# Substitutions in a nanobody against a bat UPAR/Ly6 protein

The starting design was a 113-residue nanobody (VHH), modelled against the β-strands and nearby loops of a UPAR/Ly6 domain-containing protein from vesper bats (Vespertilionidae).

Target sequence, possibly one domain of the protein: ALRCFKCDLLNATGVCEHGEGSCQAMGSQECFLRKVYEDDRFQYGYQGCRDLCISMFILKPNTLVTIECCHDVSFCNRL

Starting nanobody: EVQLVESGGGVVQPGGSLRLSCVASRIPYSLKIAAWYRQTPGNQRDWLATINRGGQTQYADSVKGRFTVSRDNAKNTVYLQMNSLRPEDTALYYCRDMLKKYWGQGTLVTVSS

Predicted complex (target, then binder):
Amino acid sequence: ALRCFKCDLLNATGVCEHGEGSCQAMGSQECFLRKVYEDDRFQYGYQGCRDLCISMFILKPNTLVTIECCHDVSFCNRL
Amino acid sequence: EVQLVESGGGVVQPGGSLRLSCVASRIPYSLKIAAWYRQTPGNQRDWLATINRGGQTQYADSVKGRFTVSRDNAKNTVYLQMNSLRPEDTALYYCRDMLKKYWGQGTLVTVSS
Repeated sequence: ALRCFKCDLLNATGVCEHGEGSCQAMGSQECFLRKVYEDDRFQYGYQGCRDLCISMFILKPNTLVTIECCHDVSFCNRL
Repeated sequence: EVQLVESGGGVVQPGGSLRLSCVASRIPYSLKIAAWYRQTPGNQRDWLATINRGGQTQYADSVKGRFTVSRDNAKNTVYLQMNSLRPEDTALYYCRDMLKKYWGQGTLVTVSS
């Protein structure tokens, strides 16, 4: 069974401020890591289990948002 | 220490083509999100294109349709195919790891007759 890190808010230093734990990826879920960067600096993130997870990015002049999906090994969504 | 090494720069006539390569040199380092930038003397580095491991791309309007970014994940290599080159494309071209913020040393492209 695939287990993933869970965190409702990763702060800029990579410490989970809310909702720290783990989740079991059910069915077609994958491990999920979302990161938000402003001015090339990591600001905050989110980890969990997600249906229909697609790795992607959104790049604007001062903002990069990344979504990384993985299912190769438990806890692959490490910051 | 991870190094990003660009290559493929050179002198080309207007309307010509070049293909740049960026190789990340340390296993097990994986170049997850890579971008190409360019810089002329006295100016900031300009973003050109970004590609993630799965092949999603985004391009600056100034190069859309002329430049194509691609990658070979087995070789940990990212490419920039530059077509229909113009004199204003003359610049030092850099590869960047967008997650870890590493830069390469750059490869020079000169477009002139």

Numbering runs sequentially along each chain, with no antibody scheme. All structures and outcomes here come from computed predictions of the interface, and no affinity was measured.

The nanobody's CDR2 lay along the target strand carrying Met56, Phe57 and Leu59. Binder Thr50, Asn52, Gln56 and Gln58 surrounded target Phe57, and the glutamines hydrogen-bonded to the strand's backbone. Framework Trp47 and CDR3 Met98 joined Gln58 against target Leu59.

In CDR1, Lys32 formed a salt bridge with target Glu68, and Ile33 rested on target Thr66. In CDR3, Leu99 and Lys101 leaned on target Tyr37, while Arg96 and Lys101 paired with target Asp40. Each variant was compared with the parent sequence, meaning the best design up to that point.

## K100N/K101N

With K100N/K101N, the nanobody came out behind in the prediction. Both substitutions replaced a CDR3 lysine with a shorter, neutral amide. Lys100 had made no steady contact, whereas Lys101 had lain against target Tyr37 and Asp40 and formed a salt bridge with the latter. The model could not place the variant confidently, so it was unclear whether those contacts, the lost charge or a change in the loop mattered.

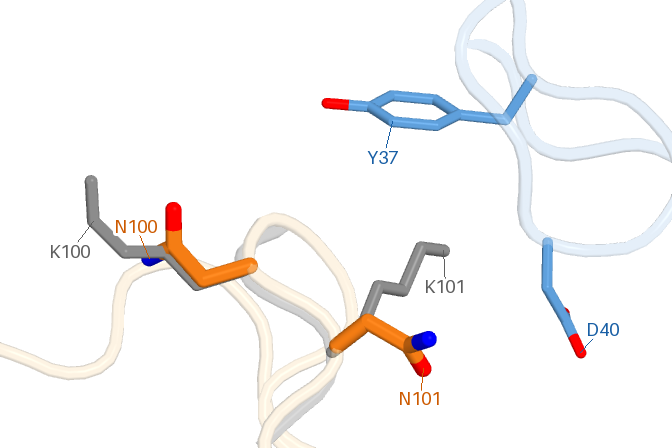
The K100N/K101N site near target Tyr37 and Asp40, with old side chains in gray, new ones in orange and target residues in blue. Each close-up shows one of several predicted models, with close polar atoms joined by dashes; a bond that most other predictions lack is treated as absent in the text.

## T50L

T50L made a poorer predicted binder. Thr50 in CDR2 had sat directly against target Phe57, and no reliable pose emerged with leucine there. Leucine often suits an aromatic neighbor, but it is larger than threonine and probably needed more room than this spot offered.

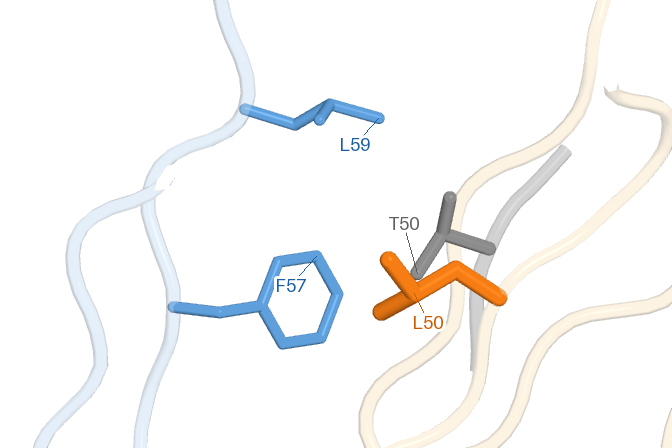
T50L beside target Phe57 and Leu59.

## N52S/Q56L/Q58E

The CDR2 variant N52S/Q56L/Q58E was less likely to bind, by the model. All three original residues had touched target Phe57. Gln56 had also reached target Met56 and hydrogen-bonded to the Phe57 backbone, while Gln58 had touched target Leu59 and bonded to its backbone.

The variant's placement was uncertain. Leucine has no side-chain hydrogen-bonding group, and glutamate lacks glutamine's amide donor, so a weaker hold on the strand was plausible, though no single substitution could be blamed.

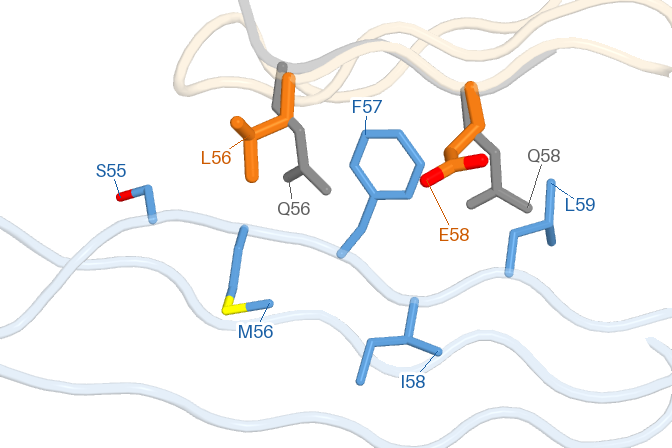
Q56L and Q58E along target Ser55 to Leu59, with the variant laid onto the parent's pose.

## I33M

I33M was predicted to bind more weakly. Ile33 in CDR1 had rested on target Thr66, and the methionine variant found no convincing position on the target. Methionine kept the hydrophobic character, but its longer, more flexible chain may have filled the space less well than a compact, branched one.

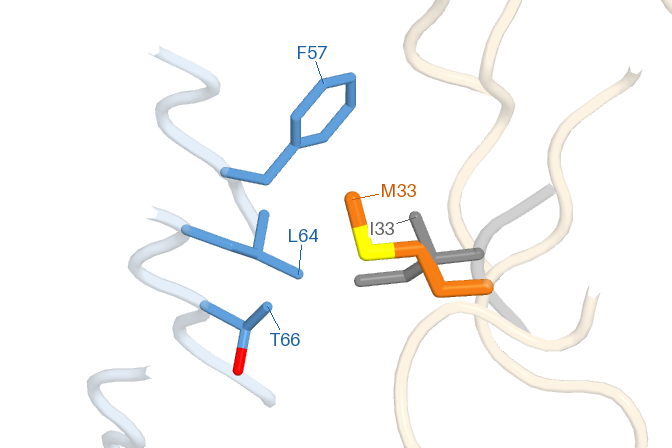
I33M with target Phe57, Leu64 and Thr66.

## I51D

The prediction put I51D behind the parent sequence. Ile51 had only grazed target Phe57, so direct contacts explained little, and the variant gave no dependable pose. This residue usually points into a nanobody's core, where a charged aspartate could have unsettled the base of CDR2.

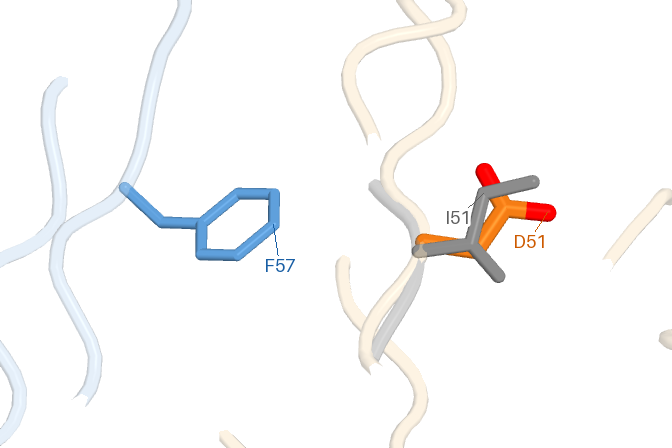
I51D near target Phe57.

## T50A

T50A came out ahead in the prediction and became the parent sequence. Alanine kept the contact that threonine had made with target Phe57, and binder Ile33 now reached that ring too. Together with the leucine result, this suggested that a small side chain at position 50 let Phe57 settle between CDR1 and CDR2.

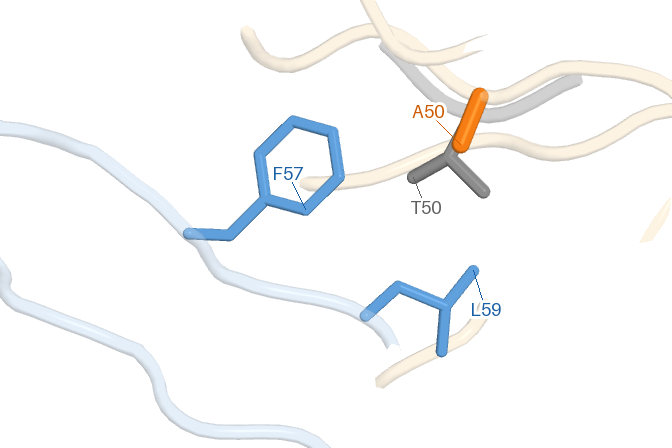
T50A next to target Phe57 and Leu59.

## I33Y

On the new parent sequence, I33Y was a far poorer predicted binder. Ile33 had been touching both Phe57 and Thr66 of the target, and with tyrosine the model lost confidence in the complex. A rigid ring with a polar tip was probably too bulky for the space between them.

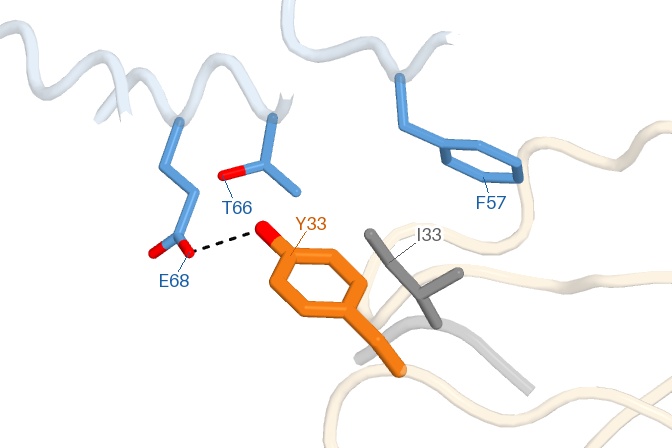
I33Y among target Phe57, Thr66 and Glu68.

## I33V/I51N/N52R

I33V/I51N/N52R fell behind in the prediction. The shorter Val33 kept its contact with target Phe57 but lost Thr66, while Asn51, like the isoleucine before it, only brushed Phe57. Where Asn52 had touched Phe57, arginine also extended to target Ser55 and Met56 and formed a salt bridge with Glu68.

Meanwhile, binder Lys32 lost its own bridge to Glu68, and binder Leu99 came away from target Tyr37. Arg52 may simply have taken over an existing partner, so its new contacts came with losses elsewhere.

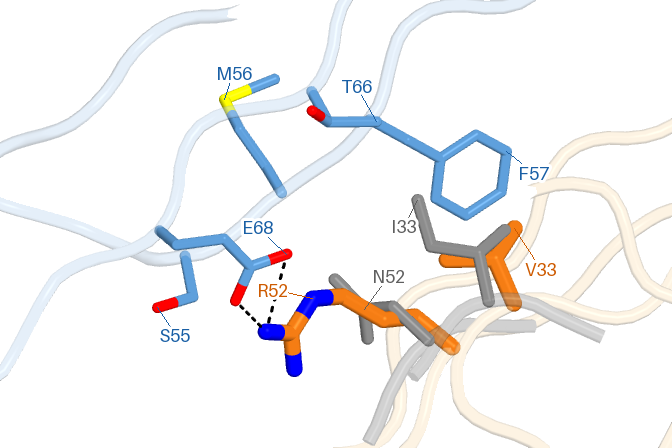
N52R and I33V with target Ser55, Met56, Phe57, Thr66 and Glu68.

## K32E/I51M/M98Y

By the model, K32E/I51M/M98Y was much less likely to bind. Lys32 had paired with target Glu68, Ile51 had skimmed target Phe57, and Met98 had lain against target Leu59. No trustworthy pose remained. Putting an acid opposite Glu68 was an obvious suspect, but tyrosine's bulk near Leu59 or the change at position 51 could also have contributed.

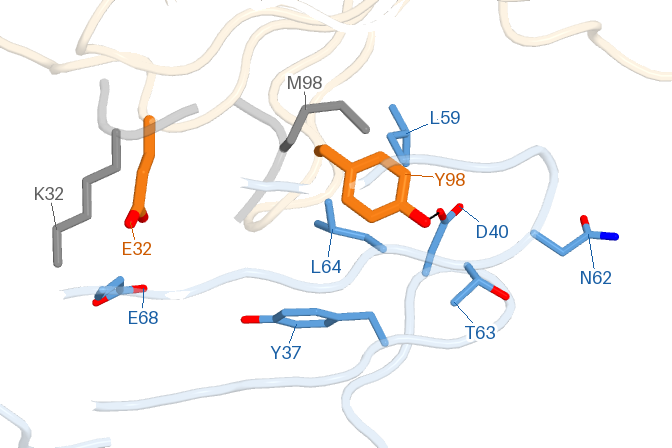
M98Y and K32E with target residues including Tyr37, Leu59, Leu64 and Glu68.

## N52I/Q58M

Predicted binding was far weaker with N52I/Q58M. Asn52 had touched target Phe57, and Gln58 had spanned target Phe57 and Leu59 while hydrogen-bonding to the Leu59 backbone. The variant could not be positioned with confidence. Methionine cannot replace an amide's hydrogen bonding, so this edge of the site may have needed polar groups despite its greasy side chains. The two substitutions were not tested apart.

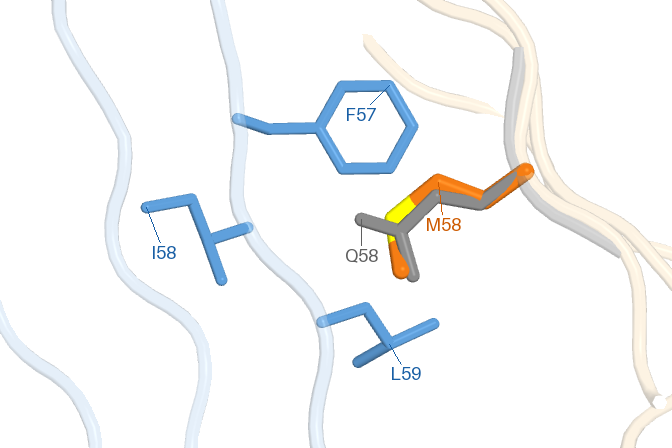
Q58M beside target Phe57, Ile58 and Leu59, with the variant laid onto the parent's pose.

## I33L

I33L gave a better predicted binder and was carried forward alongside T50A. Isoleucine had touched target Phe57 and Thr66, whereas leucine touched Phe57 and Leu64. The two side chains are the same size, but leucine branches farther from the backbone. That shape apparently let it trade a partly polar neighbor for a fully hydrophobic one.

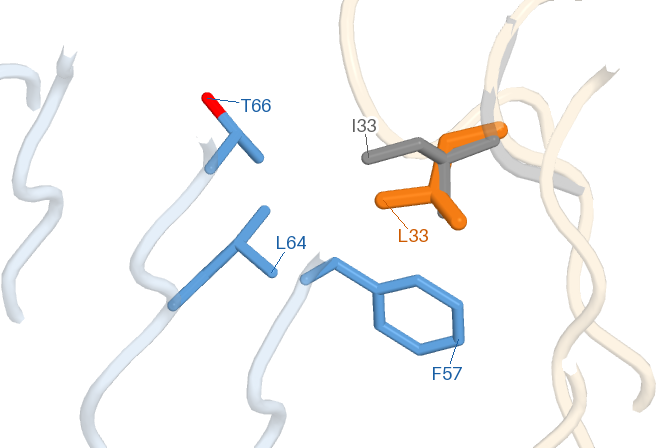
I33L with target Phe57, Leu64 and Thr66.

## K32R/L99I

K32R/L99I was predicted to bind more tightly, and both substitutions entered the parent sequence. Arg32 preserved the salt bridge to target Glu68, although it came near the like charge of target Lys35. In CDR3, Leu99's contact with target Tyr37 gave way to light contacts between Ile99 and target Lys35, Tyr37, Thr66 and Glu68.

Arginine's broad guanidinium group may have engaged the glutamate better, but the contacts did not clearly explain the gain or show which substitution supplied it.

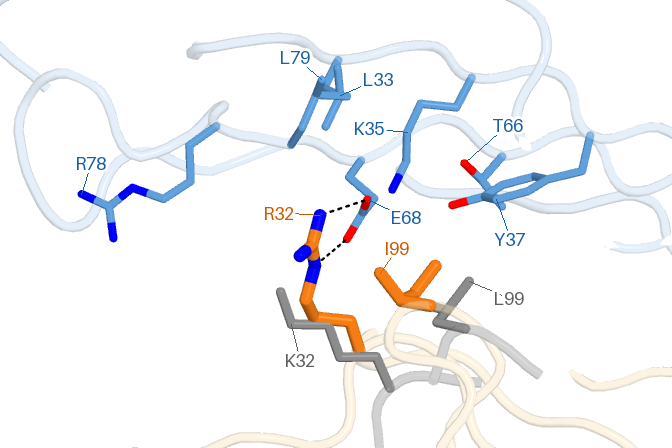
K32R and L99I with target residues including Lys35, Tyr37, Glu68 and Arg78.

## R32E

R32E came out far behind in the prediction. Glutamate made no steady contact where arginine had paired with target Glu68, and binder Lys101 also slipped off target Tyr37. An acid might have seemed a good partner for the nearby target Lys35, but no such pairing appeared. This single substitution suggested that complementing Glu68 mattered much more than avoiding Lys35.

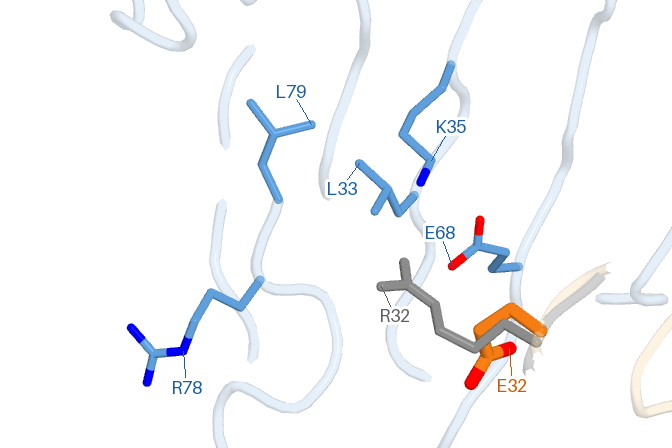
R32E with target Leu33, Lys35, Glu68, Arg78 and Leu79.

## L31I/G54S/T57I

L31I/G54S/T57I finished about level with the parent sequence in the prediction and was not kept. Position 31 in CDR1 had no steady contact with either side chain. In CDR2, Ser54 brushed target Ser55 where glycine had made no lasting contact, and binder Ile57 grazed target Phe57 just as threonine had. All three lay at the margins, which fitted the lack of change.

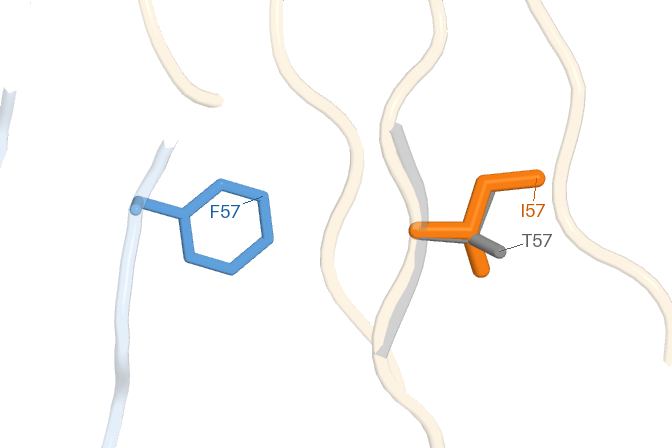
The binder's T57I near target Phe57.

## R32W/K101N

R32W/K101N was a much poorer predicted binder. Tryptophan lay across target Thr66, Ile67 and Glu68 but could not reproduce arginine's salt bridge. Asn101 kept none of the lysine's contacts with target Tyr37 and Asp40. Binder Gln58 also shifted, losing its packing against target Leu59 and gaining a hydrogen bond to the Phe57 backbone.

Given R32E, the missing positive charge at position 32 was a likely contributor, although this pair did not isolate it.

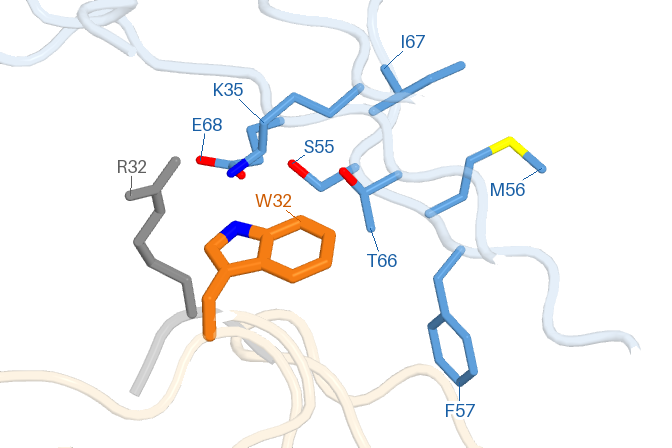
R32W with target residues including Lys35, Thr66, Ile67 and Glu68.

## L31I/G54S/K101D

The model rated L31I/G54S/K101D more likely to bind, and it became the parent sequence. Ile31, like leucine, had no steady contact, while Ser54 added a hydrogen bond to the backbone of target Ser55. Asp101 gave up the lysine's contacts with target Tyr37 and Asp40, salt bridge included.

Elsewhere, binder Met98 gained target Leu64, and binder Ile99 settled against target Thr66 and made a backbone hydrogen bond to Tyr37. Binder Arg32 was no longer close to target Lys35.

L31I and G54S had made no net difference alongside T57I, which hinted that K101D helped CDR3 reseat, but it was never tested alone. The Lys101 salt bridge was evidently dispensable in this setting.

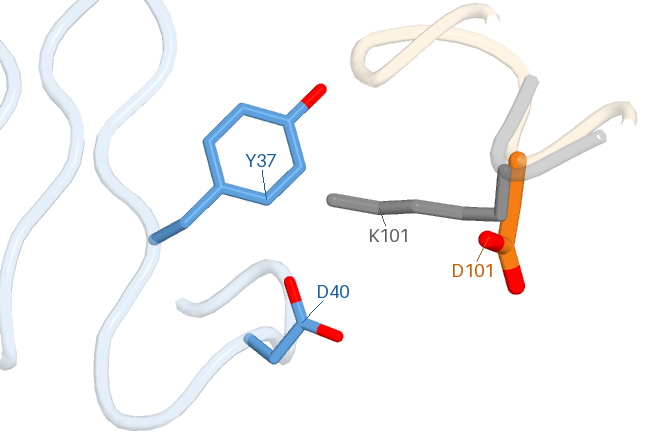
K101D near target Tyr37 and Asp40.

## The final design

The best design overall carried L31I/K32R/I33L/T50A/G54S/L99I/K101D. It was a far better predicted binder than the starting nanobody, and its interface was modelled with confidence.

Final sequence: EVQLVESGGGVVQPGGSLRLSCVASRIPYSIRLAAWYRQTPGNQRDWLAAINRSGQTQYADSVKGRFTVSRDNAKNTVYLQMNSLRPEDTALYYCRDMIKDYWGQGTLVTVSS

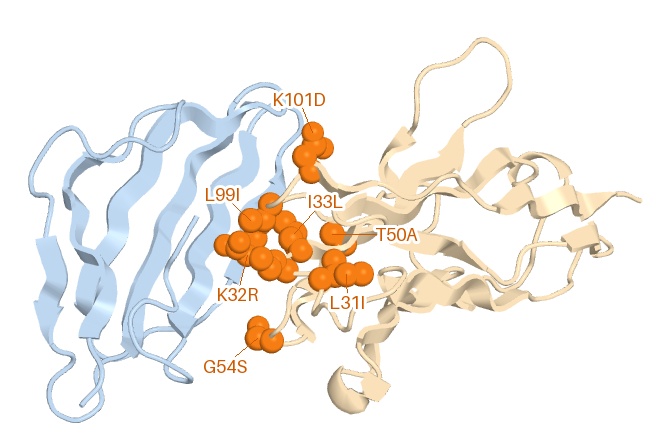
The whole final complex, with the target in pale blue, the binder in pale orange and side chains that differ from the start as orange spheres.

## What this target wants from a binder

The predictions favored a close hydrophobic fit around target Phe57, Leu59 and Leu64. That meant a small alanine at binder position 50 and leucine at 33, with Trp47 and Met98 covering Leu59 and Met98 also reaching Leu64. Leucine at 50 and methionine or tyrosine at 33 all fared worse.

Around that patch, the favored design used polar groups to hold the target's backbone. Binder Ser54, Gln56 and Gln58 bonded to target Ser55, Phe57 and Leu59 respectively, with Asn52 lying against Phe57. Binder Ile99 bonded through its backbone to target Tyr37 and lay against Thr66 and Glu68. Variants that replaced Asn52 or the glutamines came out behind, though always with several substitutions at once.

The predictions also favored a positive charge at binder position 32, where arginine paired with target Glu68 and hydrogen-bonded to the Arg78 backbone. Binder Arg96, which was never varied, paired with target Asp40, and position 101 did not need to. The clearest things to avoid, by the model, were an acid at 32 or 51, an aromatic ring at 33 and extra bulk at 50.